# A nanobody against YjcQ: review of the interface

The binder covered a largely helical face of the YjcQ protein from Flavonifractor plautii. Two helical stretches and the loop between them presented a mix of charged and hydrophobic side chains, with another loop and a strand along one edge.

Target: MEEYLNVYRCFYRVVGQLVARREFLTYQRQTSNSKAYEIAPARSVKELLEEQPLEQAQNMLQVWAAAGLVEAEPEIVVNTTVQGRTVRAIRFQRAAVSLVKDFIY

Starting nanobody (VHH): QVQLVESGGGLVQTGGSLRLSCAASGRTISDYAVGWFRQAPGKEREFVSSINGSGSSTFYANSVKGRFTISRDNAKNTVYLQMNSLKAEDTAVYYCAAEEDPDSTTRLEYFYEYWGQGTQVTVSS

Backbone model:
């Protein structure tokens, strides 16, 4: 039970930092499955997760994917193209990011 | 694209030692952080150890700290895992993995892009 609360606290903290640092690479053109995502560089997410204790961070992306907070198909960390450059990225569900934004302000 | 091949696994008695090698080809391994992961039967794959591209920074899982040593020889394009004081719970398939971020020592497996096929380590009592 407390582990679920820690998962969402970690999600809110990480996404809140990505928002504050303007690291989402949100592009209006969506992926082929028509889901709406906010895209963040994988390096930025990795750095923020590594601020957490190992036992909390080691499976966090898998847990977020299982909770529907990040896209997992075909993979959680994917190559995507932003302005002609290939970027390794994580696709955050736009609705989940919006909830974090509303919580902050 | 970098290709990784592990070797050095085998059968060893409790208290013994093994040295695993991760030989890279296709690219110089110095451009990559390298991690070792292991998967025991019926368990999820877990982090063991990592080393950055220069070898100046290393990281270890608590369960192996003090017993295992990661190192690299960039001239041989190879990363090593020296495993001492082996225990039954160290029995697993060991994988090396590389991330094209030479400043990294991440323990988070989802950031490693290239993986070897694994080498079996069996520790018997």
């Amino acid at each position: 039970m407390e582990e679920y609360l820690n998962v969402y606290r970690c999600f809110y903290r990480v996404v809140g930092q990505l928002v504050a640092r303007r690291e989402f690479l949100t592009y209006q053109r969506q992926t082929s499955n028509s889901k709406a995502y906010e895209i963040a560089p994988a390096r930025s997410v990795k750095e923020l997760l590594e601020e957490q204790p190992l036992e909390q961070a080691q499976n966090m992306l898998q847990v977020w994917a299982a909770a529907g907070l990040v896209e997992a198909e075909p993979e959680i960390v994917v190559n995507t193209t932003v302005q002609g450059r290939t970027v390794r990225a994580i696709r955050f569900q736009r609705a989940a990011v919006s909830l974090v934004k509303d919580f902050i302000y | 694209q970098v290709q990784l091949v592990e070797s050095g696994g085998g059968l060893v008695q409790t208290g013994g030692s093994l040295r695993l090698s991760c030989a890279a080809s296709g690219r110089t391994i110095s451009d990559y952080a390298v991690g070792w992961f292991r998967q025991a039967p019926g368990k999820e794959r877990e982090f063991v150890s990592s080393i950055n591209g220069s070898g100046s920074s290393t990281f270890y899982a608590n369960s192996v700290k003090g017993r295992f040593t990661i190192s690299r020889d960039n001239a041989k394009n190879t990363v090593y895992l020296q495993m001492n004081s082996l225990k039954a719970e160290d029995t697993a398939v060991y994988y090396c993995a590389a991330e094209e971020d030479p400043d990294s020592t991440t323990r988070l497996e989802y950031f490693y892009e290239y993986w070897g096929q694994g080498t079996q380590v069996t520790v018997s009592s």

Residues are numbered sequentially along each chain, not by an antibody scheme. The structures were computed rather than measured, so every effect on binding described here is a prediction.

The starting design met the target through its third binding loop, CDR3. Every swap fell in this loop, at binder positions 99 to 113, and each variant was built on and compared with the current lead.

## Around target K46

The first variant, D101G, removed a binder aspartate that formed salt bridges with target R43 and K46. The predicted effect on binding was unfavorable. The model could not place the binder with confidence. Glycine has no charge and loosens a backbone, and either change could have been responsible.

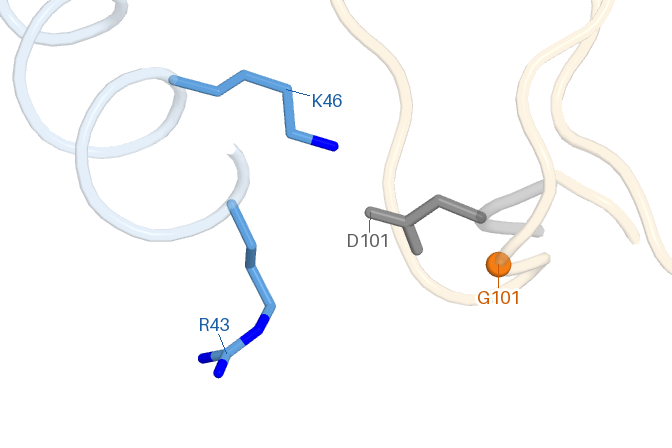
D101G near target R43 and K46, with the old side chain in gray, the new residue in orange and the target's residues in blue. The close-ups each come from a single predicted structure, whose polar contacts are dashed; the discussion ignores those that don't recur across predictions.

S104N replaced a serine that hydrogen-bonded to target K46. With this swap, the modeled association seemed to deteriorate, and no reliable pose emerged. Asparagine can also accept a hydrogen bond, so its greater size or different geometry may have been the obstacle.

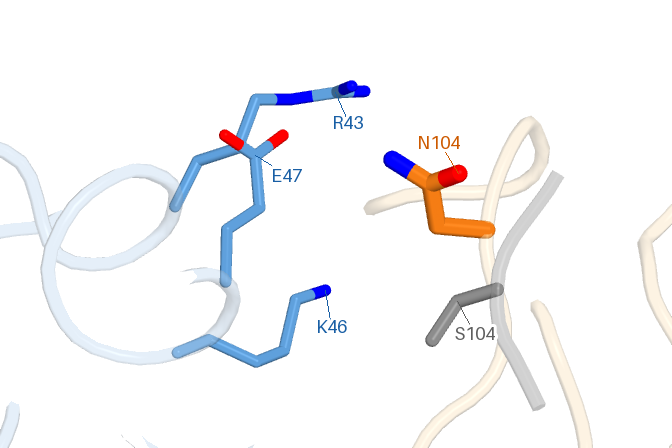
S104N beside target R43, K46 and E47.

## The patch around target L61

Y110N exchanged a tyrosine that lay against target L61 and Q62 and hydrogen-bonded to Q62. Per the model, it probably enhanced recognition of the target, and it became the current lead. The asparagine kept only the L61 contact, while binder L108 gained one with target E50. A smaller side chain may have let the loop settle more comfortably.

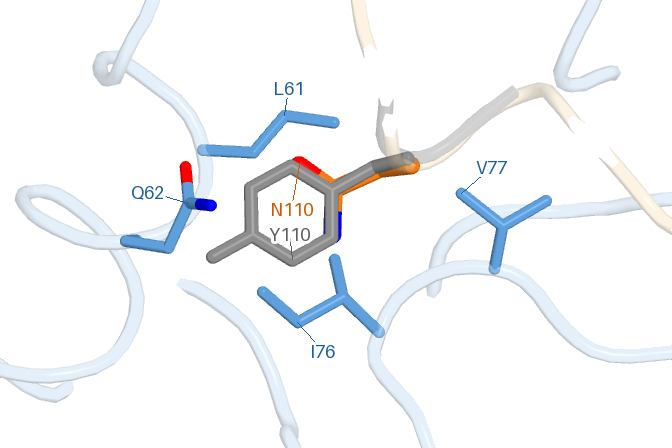
Y110N with target L61, Q62, I76 and V77.

F111E put a carboxylate in place of a ring that touched target A42, K46, L49, L61, V77 and I90. Predicted binding was much lower, with no dependable pose. Although a lysine was nearby, these neighbors were mostly hydrophobic. The swap probably both gave up their packing and pushed a charge away from water.

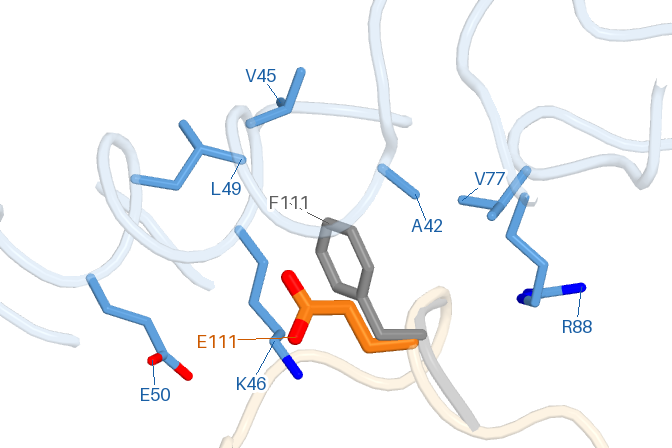
F111E, overlaid on the earlier design's pose, among target A42, V45, K46, L49, E50, V77 and R88.

## Along the helical face

The next variant combined S104L, R107H and L108F. In the lead, S104 bonded to target K46, R107 bonded to the backbone of target Q52 and touched L54, and L108 rested on target L49, E50, A57 and Q58. For modeled binding, the combination was very harmful. The binder's placement became uncertain, and no single swap could be blamed.

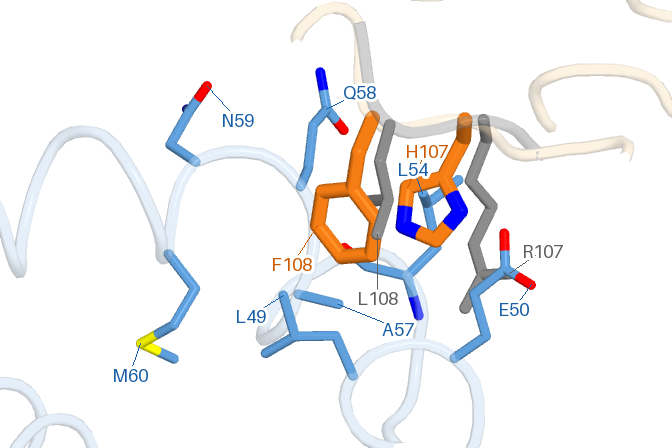
L108F and R107H, overlaid on the earlier design's pose, near target L49, E50, L54, A57, Q58, N59 and M60.

E99L, D101N and L108I came together, neutralizing two acids and reshaping that same leucine. E99 had paired with target K46, and D101 with R43 and K46. The prediction was unfavorable. L99 and N101 only grazed their former partners, while I108 kept L49, A57 and Q58 and traded E50 for L61. The lost salt bridges were a plausible cause, though the isoleucine could have contributed.

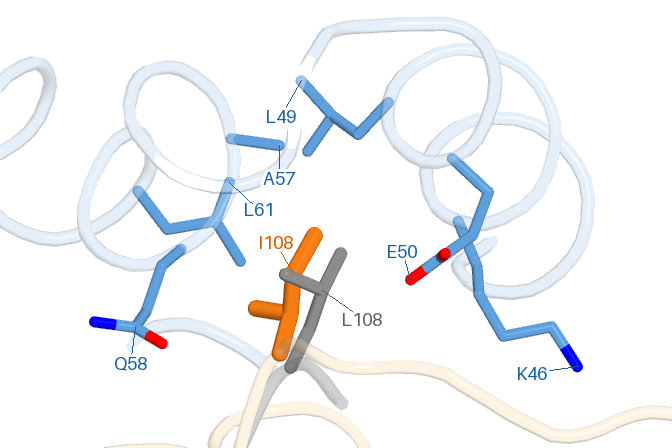
L108I among target K46, L49, E50, A57, Q58 and L61.

N110S shortened the asparagine that sat on target L61. With it, the computed association seemed to weaken. Yet serine kept that contact and hydrogen-bonded to target Q62, and the backbone of binder F111 gained a bond to target R88. The contacts did not explain the decline, but smaller was evidently not always better here.

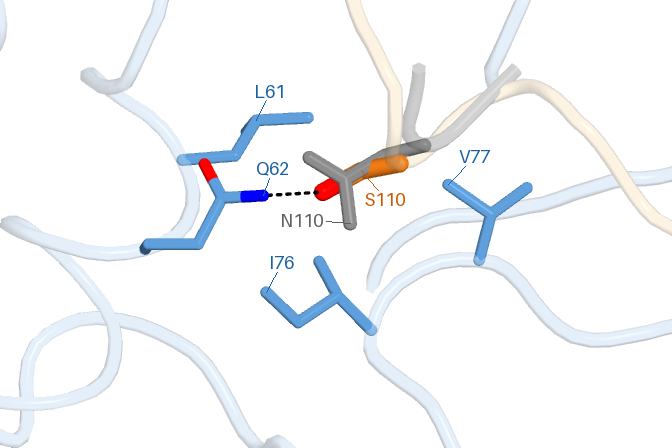
N110S with target L61, Q62, I76 and V77.

## Between target K46 and E50

T106Y enlarged a threonine that leaned on target K46 and hydrogen-bonded to E50. According to the model, it probably impaired recognition. The tyrosine touched R43, K46 and E50, but the hydrogen bond disappeared and the pose shifted. Binder E100 gained a salt bridge to target R88, while D101 and S104 lost their bonds to target K46 and L108 left target L49. The ring seemed too large for the original arrangement.

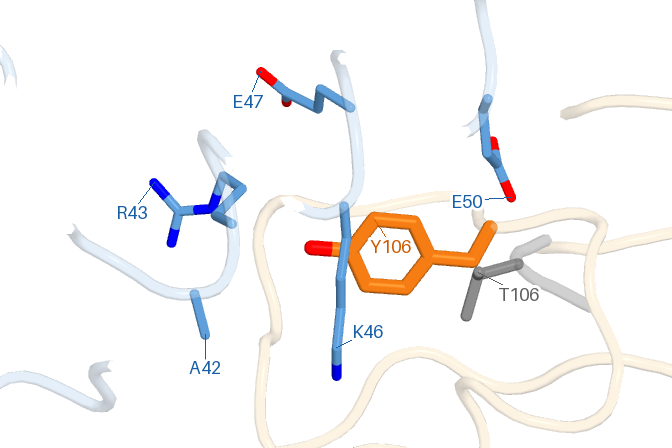
T106Y near target A42, R43, K46, E47 and E50.

T106L replaced the same threonine, hydroxyl included, with a purely hydrophobic side chain. Here, expected binding was far lower. Leucine still touched target K46 and E50 but could not hydrogen-bond to the glutamate. Both swaps at 106 lost that bond, suggesting that a small hydroxyl-bearing residue suited this charged spot.

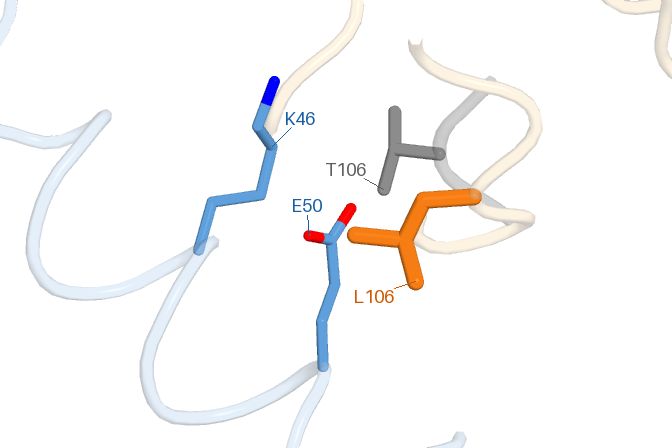
T106L beside target K46 and E50.

## From the helices to target R88

One variant carried T106I, L108K and E113Y. T106 had bonded to target E50, L108 had covered target L49, E50, A57 and Q58, and E113 had formed a salt bridge with target R88. For predicted binding, the set was severely harmful, and it yielded no trustworthy pose. The missing hydroxyl fit the earlier results at 106, but a charge beside L49 or the lost acid could also have mattered.

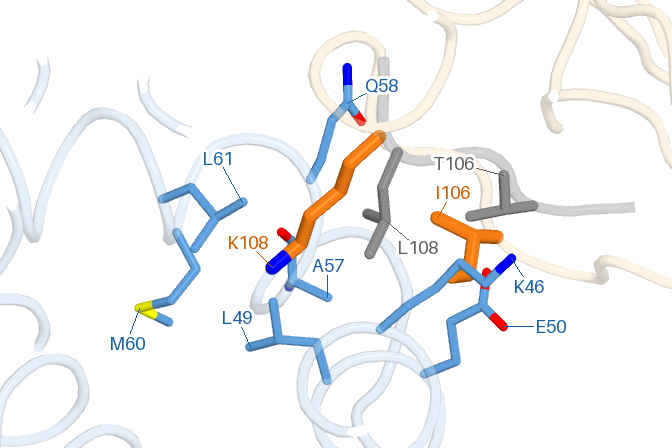
L108K and T106I, overlaid on the earlier design's pose, near target K46, L49, E50, A57, Q58, M60 and L61.

Another joined S104E, F111Y and E113D, altering the serine bonded to target K46, the ring in the hydrophobic patch and the glutamate paired with target R88. The computed effect was strongly unfavorable. Again the binder could not be placed reliably. A longer, charged residue at 104, an added hydroxyl at 111 and a shorter reach at 113 were all possible causes.

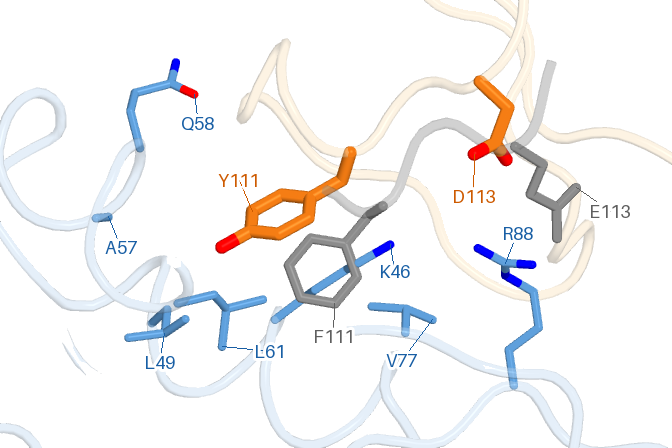
F111Y and E113D with target K46, L49, A57, Q58, L61, V77 and R88.

L108F was then tried alone, replacing the leucine on target L49, E50, A57 and Q58. With this swap, the modeled association seemed to improve, and the variant became the current lead. The ring kept all of those neighbors except A57. Binder T106 now packed against target E50, the backbone of binder R107 bonded to E50, and that of binder framework residue F47 bonded to target Q58. The gain may have come from how the surrounding residues were seated. It also implied that the earlier triple with L108F had suffered from its other swaps or from their combination.

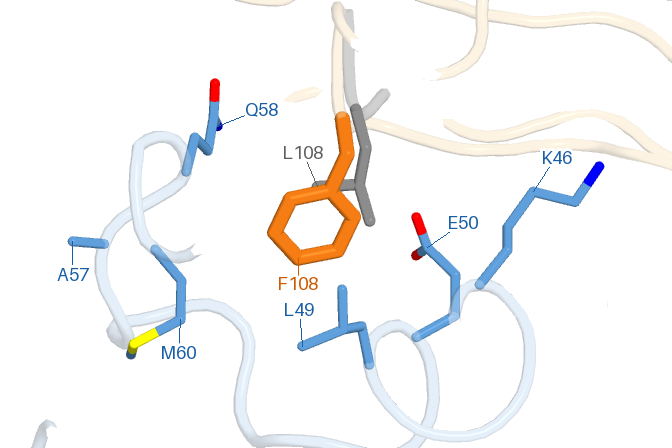
L108F among target K46, L49, E50, A57, Q58 and M60.

N110D gave a negative charge to the residue resting on target L61. Per the model, it probably left recognition intact, and the lead kept its asparagine. Aspartate held the L61 contact and bonded to target Q62, while binder T106 lost its packing on target E50. The two side chains are nearly the same shape, which suggested that fit mattered more than this charge.

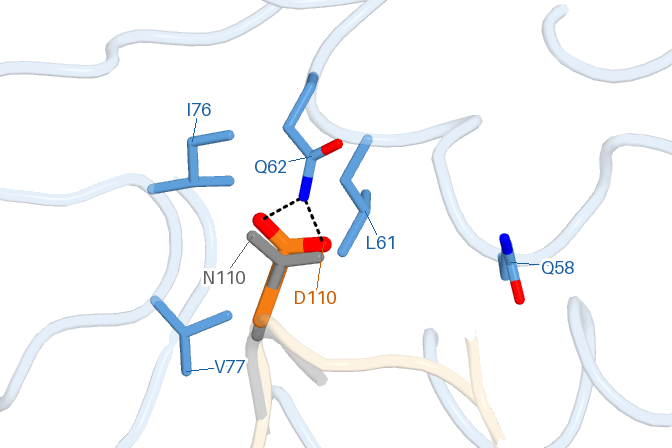
N110D with target Q58, L61, Q62, I76 and V77.

E113W replaced a glutamate that, in this lead, simply lay against target R88. For this variant, predicted binding was lower. Tryptophan spread across target V77, V78, N79 and R88, and binder E100 picked up a salt bridge to R88, though T106 lost its packing on target E50. Wider contact apparently did not make up for losing an acid beside the arginine.

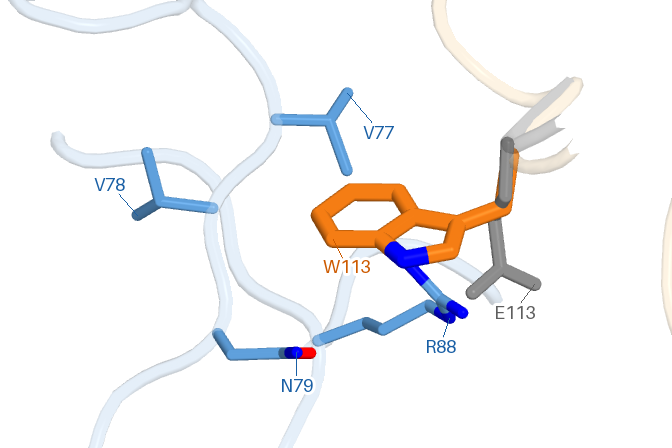
E113W near target V77, V78, N79 and R88.

## The target's connecting loop and flanking helices

R107Y, F108L and E109R were made together. R107 had a salt bridge and a backbone bond to target E50, plus bonds to the backbone of target Q52 and P53. F108 covered target L49, E50 and Q58, and E109 bonded to target Q62. For computed binding, the combination was beneficial, and it became the current lead.

Y107 bonded to the backbone of target L49 and Q52 and lay across E50, P53, L54, A57 and Q58. The restored L108 touched target K46, L49, E50 and Q58, while R109 bonded to target N59 and rested on Q62. Binder F47 also reached target L54, and N110 bonded to target Q62. Tyrosine's pairing of a broad ring with a hydroxyl offered an attractive explanation, but no variant isolated its share.

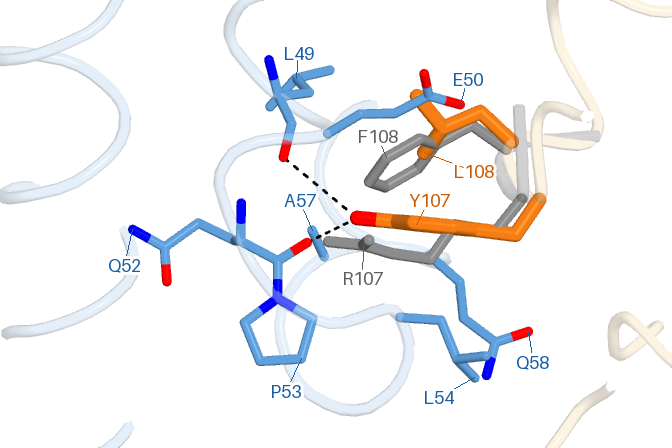
R107Y and F108L near target L49, E50, Q52, P53, L54, A57 and Q58.

N110R lengthened the residue that now both touched target L61 and bonded to Q62. The predicted effect was strongly unfavorable. Arginine kept the Q62 bond but left L61. Although binder residues 107 to 109 gained contacts with target A57 and Q58, binder F47 and F59 came off target L54, and F47 lost its bond to Q58. The long, positive side chain may have tipped the body of the nanobody away. Every residue tried at 110 bonded to Q62 in some model, so that bond did not account for their differences.

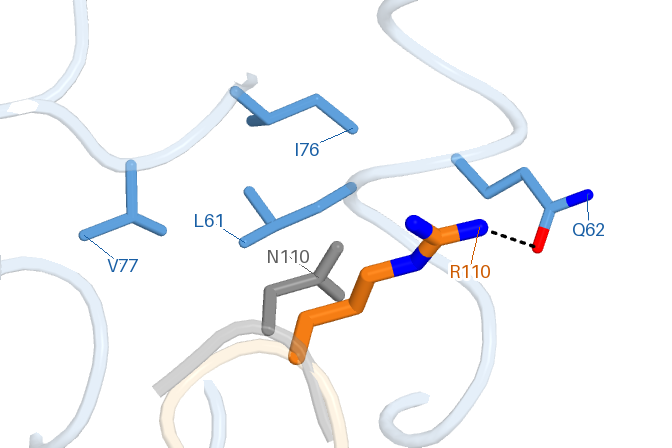
N110R with target L61, Q62, I76 and V77.

E99Q removed the charge from a glutamate paired with target K46. With it, the modeled association seemed to hold, and the lead stayed unchanged. Glutamine made no consistent contact with the target. Binder A61 gained a contact with target L54, while L108 and F111 lost some packing. The salt bridge appeared dispensable, perhaps because binder D101 and S104 still engaged the lysine.

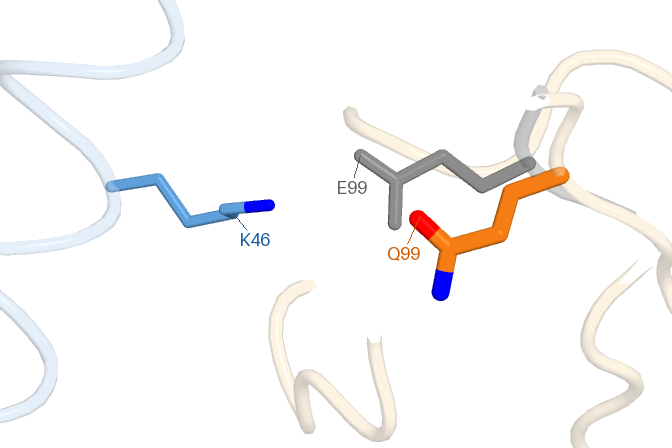
E99Q beside target K46.

## What the target wants from a binder

The best design overall carried R107Y, E109R and Y110N, with position 108 back at its original leucine. It had a confidently modeled interface and was predicted to bind far better than the start.

Final nanobody: QVQLVESGGGLVQTGGSLRLSCAASGRTISDYAVGWFRQAPGKEREFVSSINGSGSSTFYANSVKGRFTISRDNAKNTVYLQMNSLKAEDTAVYYCAAEEDPDSTTYLRNFYEYWGQGTQVTVSS

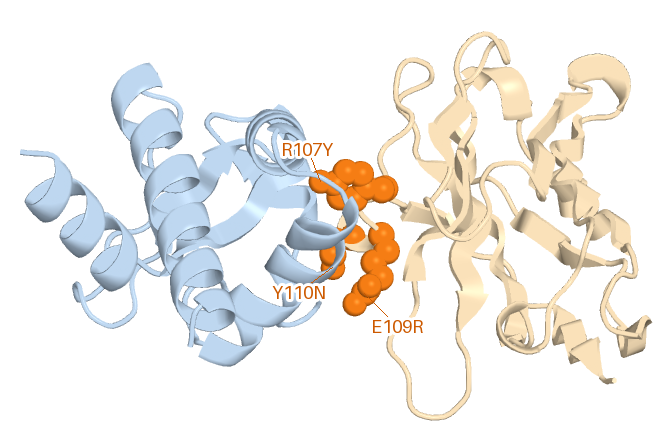
The final complex, with the target in pale blue, the binder in pale orange and the side chains that differ from the start as orange spheres.

The predictions favored surrounding target K46 with compact polar residues: an aspartate at binder position 101, a serine at 104 and a threonine at 106, whose hydroxyl also reached target E50. The acid at 99 could give way to glutamine. At the other edge, glutamate at 113 suited target R88 better than tryptophan did.

The hydrophobic part of the surface favored phenylalanine at 111, against target A42, L61, V77 and I90, and leucine or phenylalanine at 108, over target L49. Tyrosine at 107 and arginine at 109 were supported only as a set with L108. Position 110 did best with asparagine or the similarly shaped aspartate, and binder F47 and F59 extended the final interface onto target L54.

The changes to avoid, by these predictions, were a charge at 111, bulk or loss of the hydroxyl at 106, glycine at 101, a larger residue at 104, and a long, bulky or very small side chain at 110. Added contacts were a poor guide on their own, since several variants gained some and were still predicted to bind less well.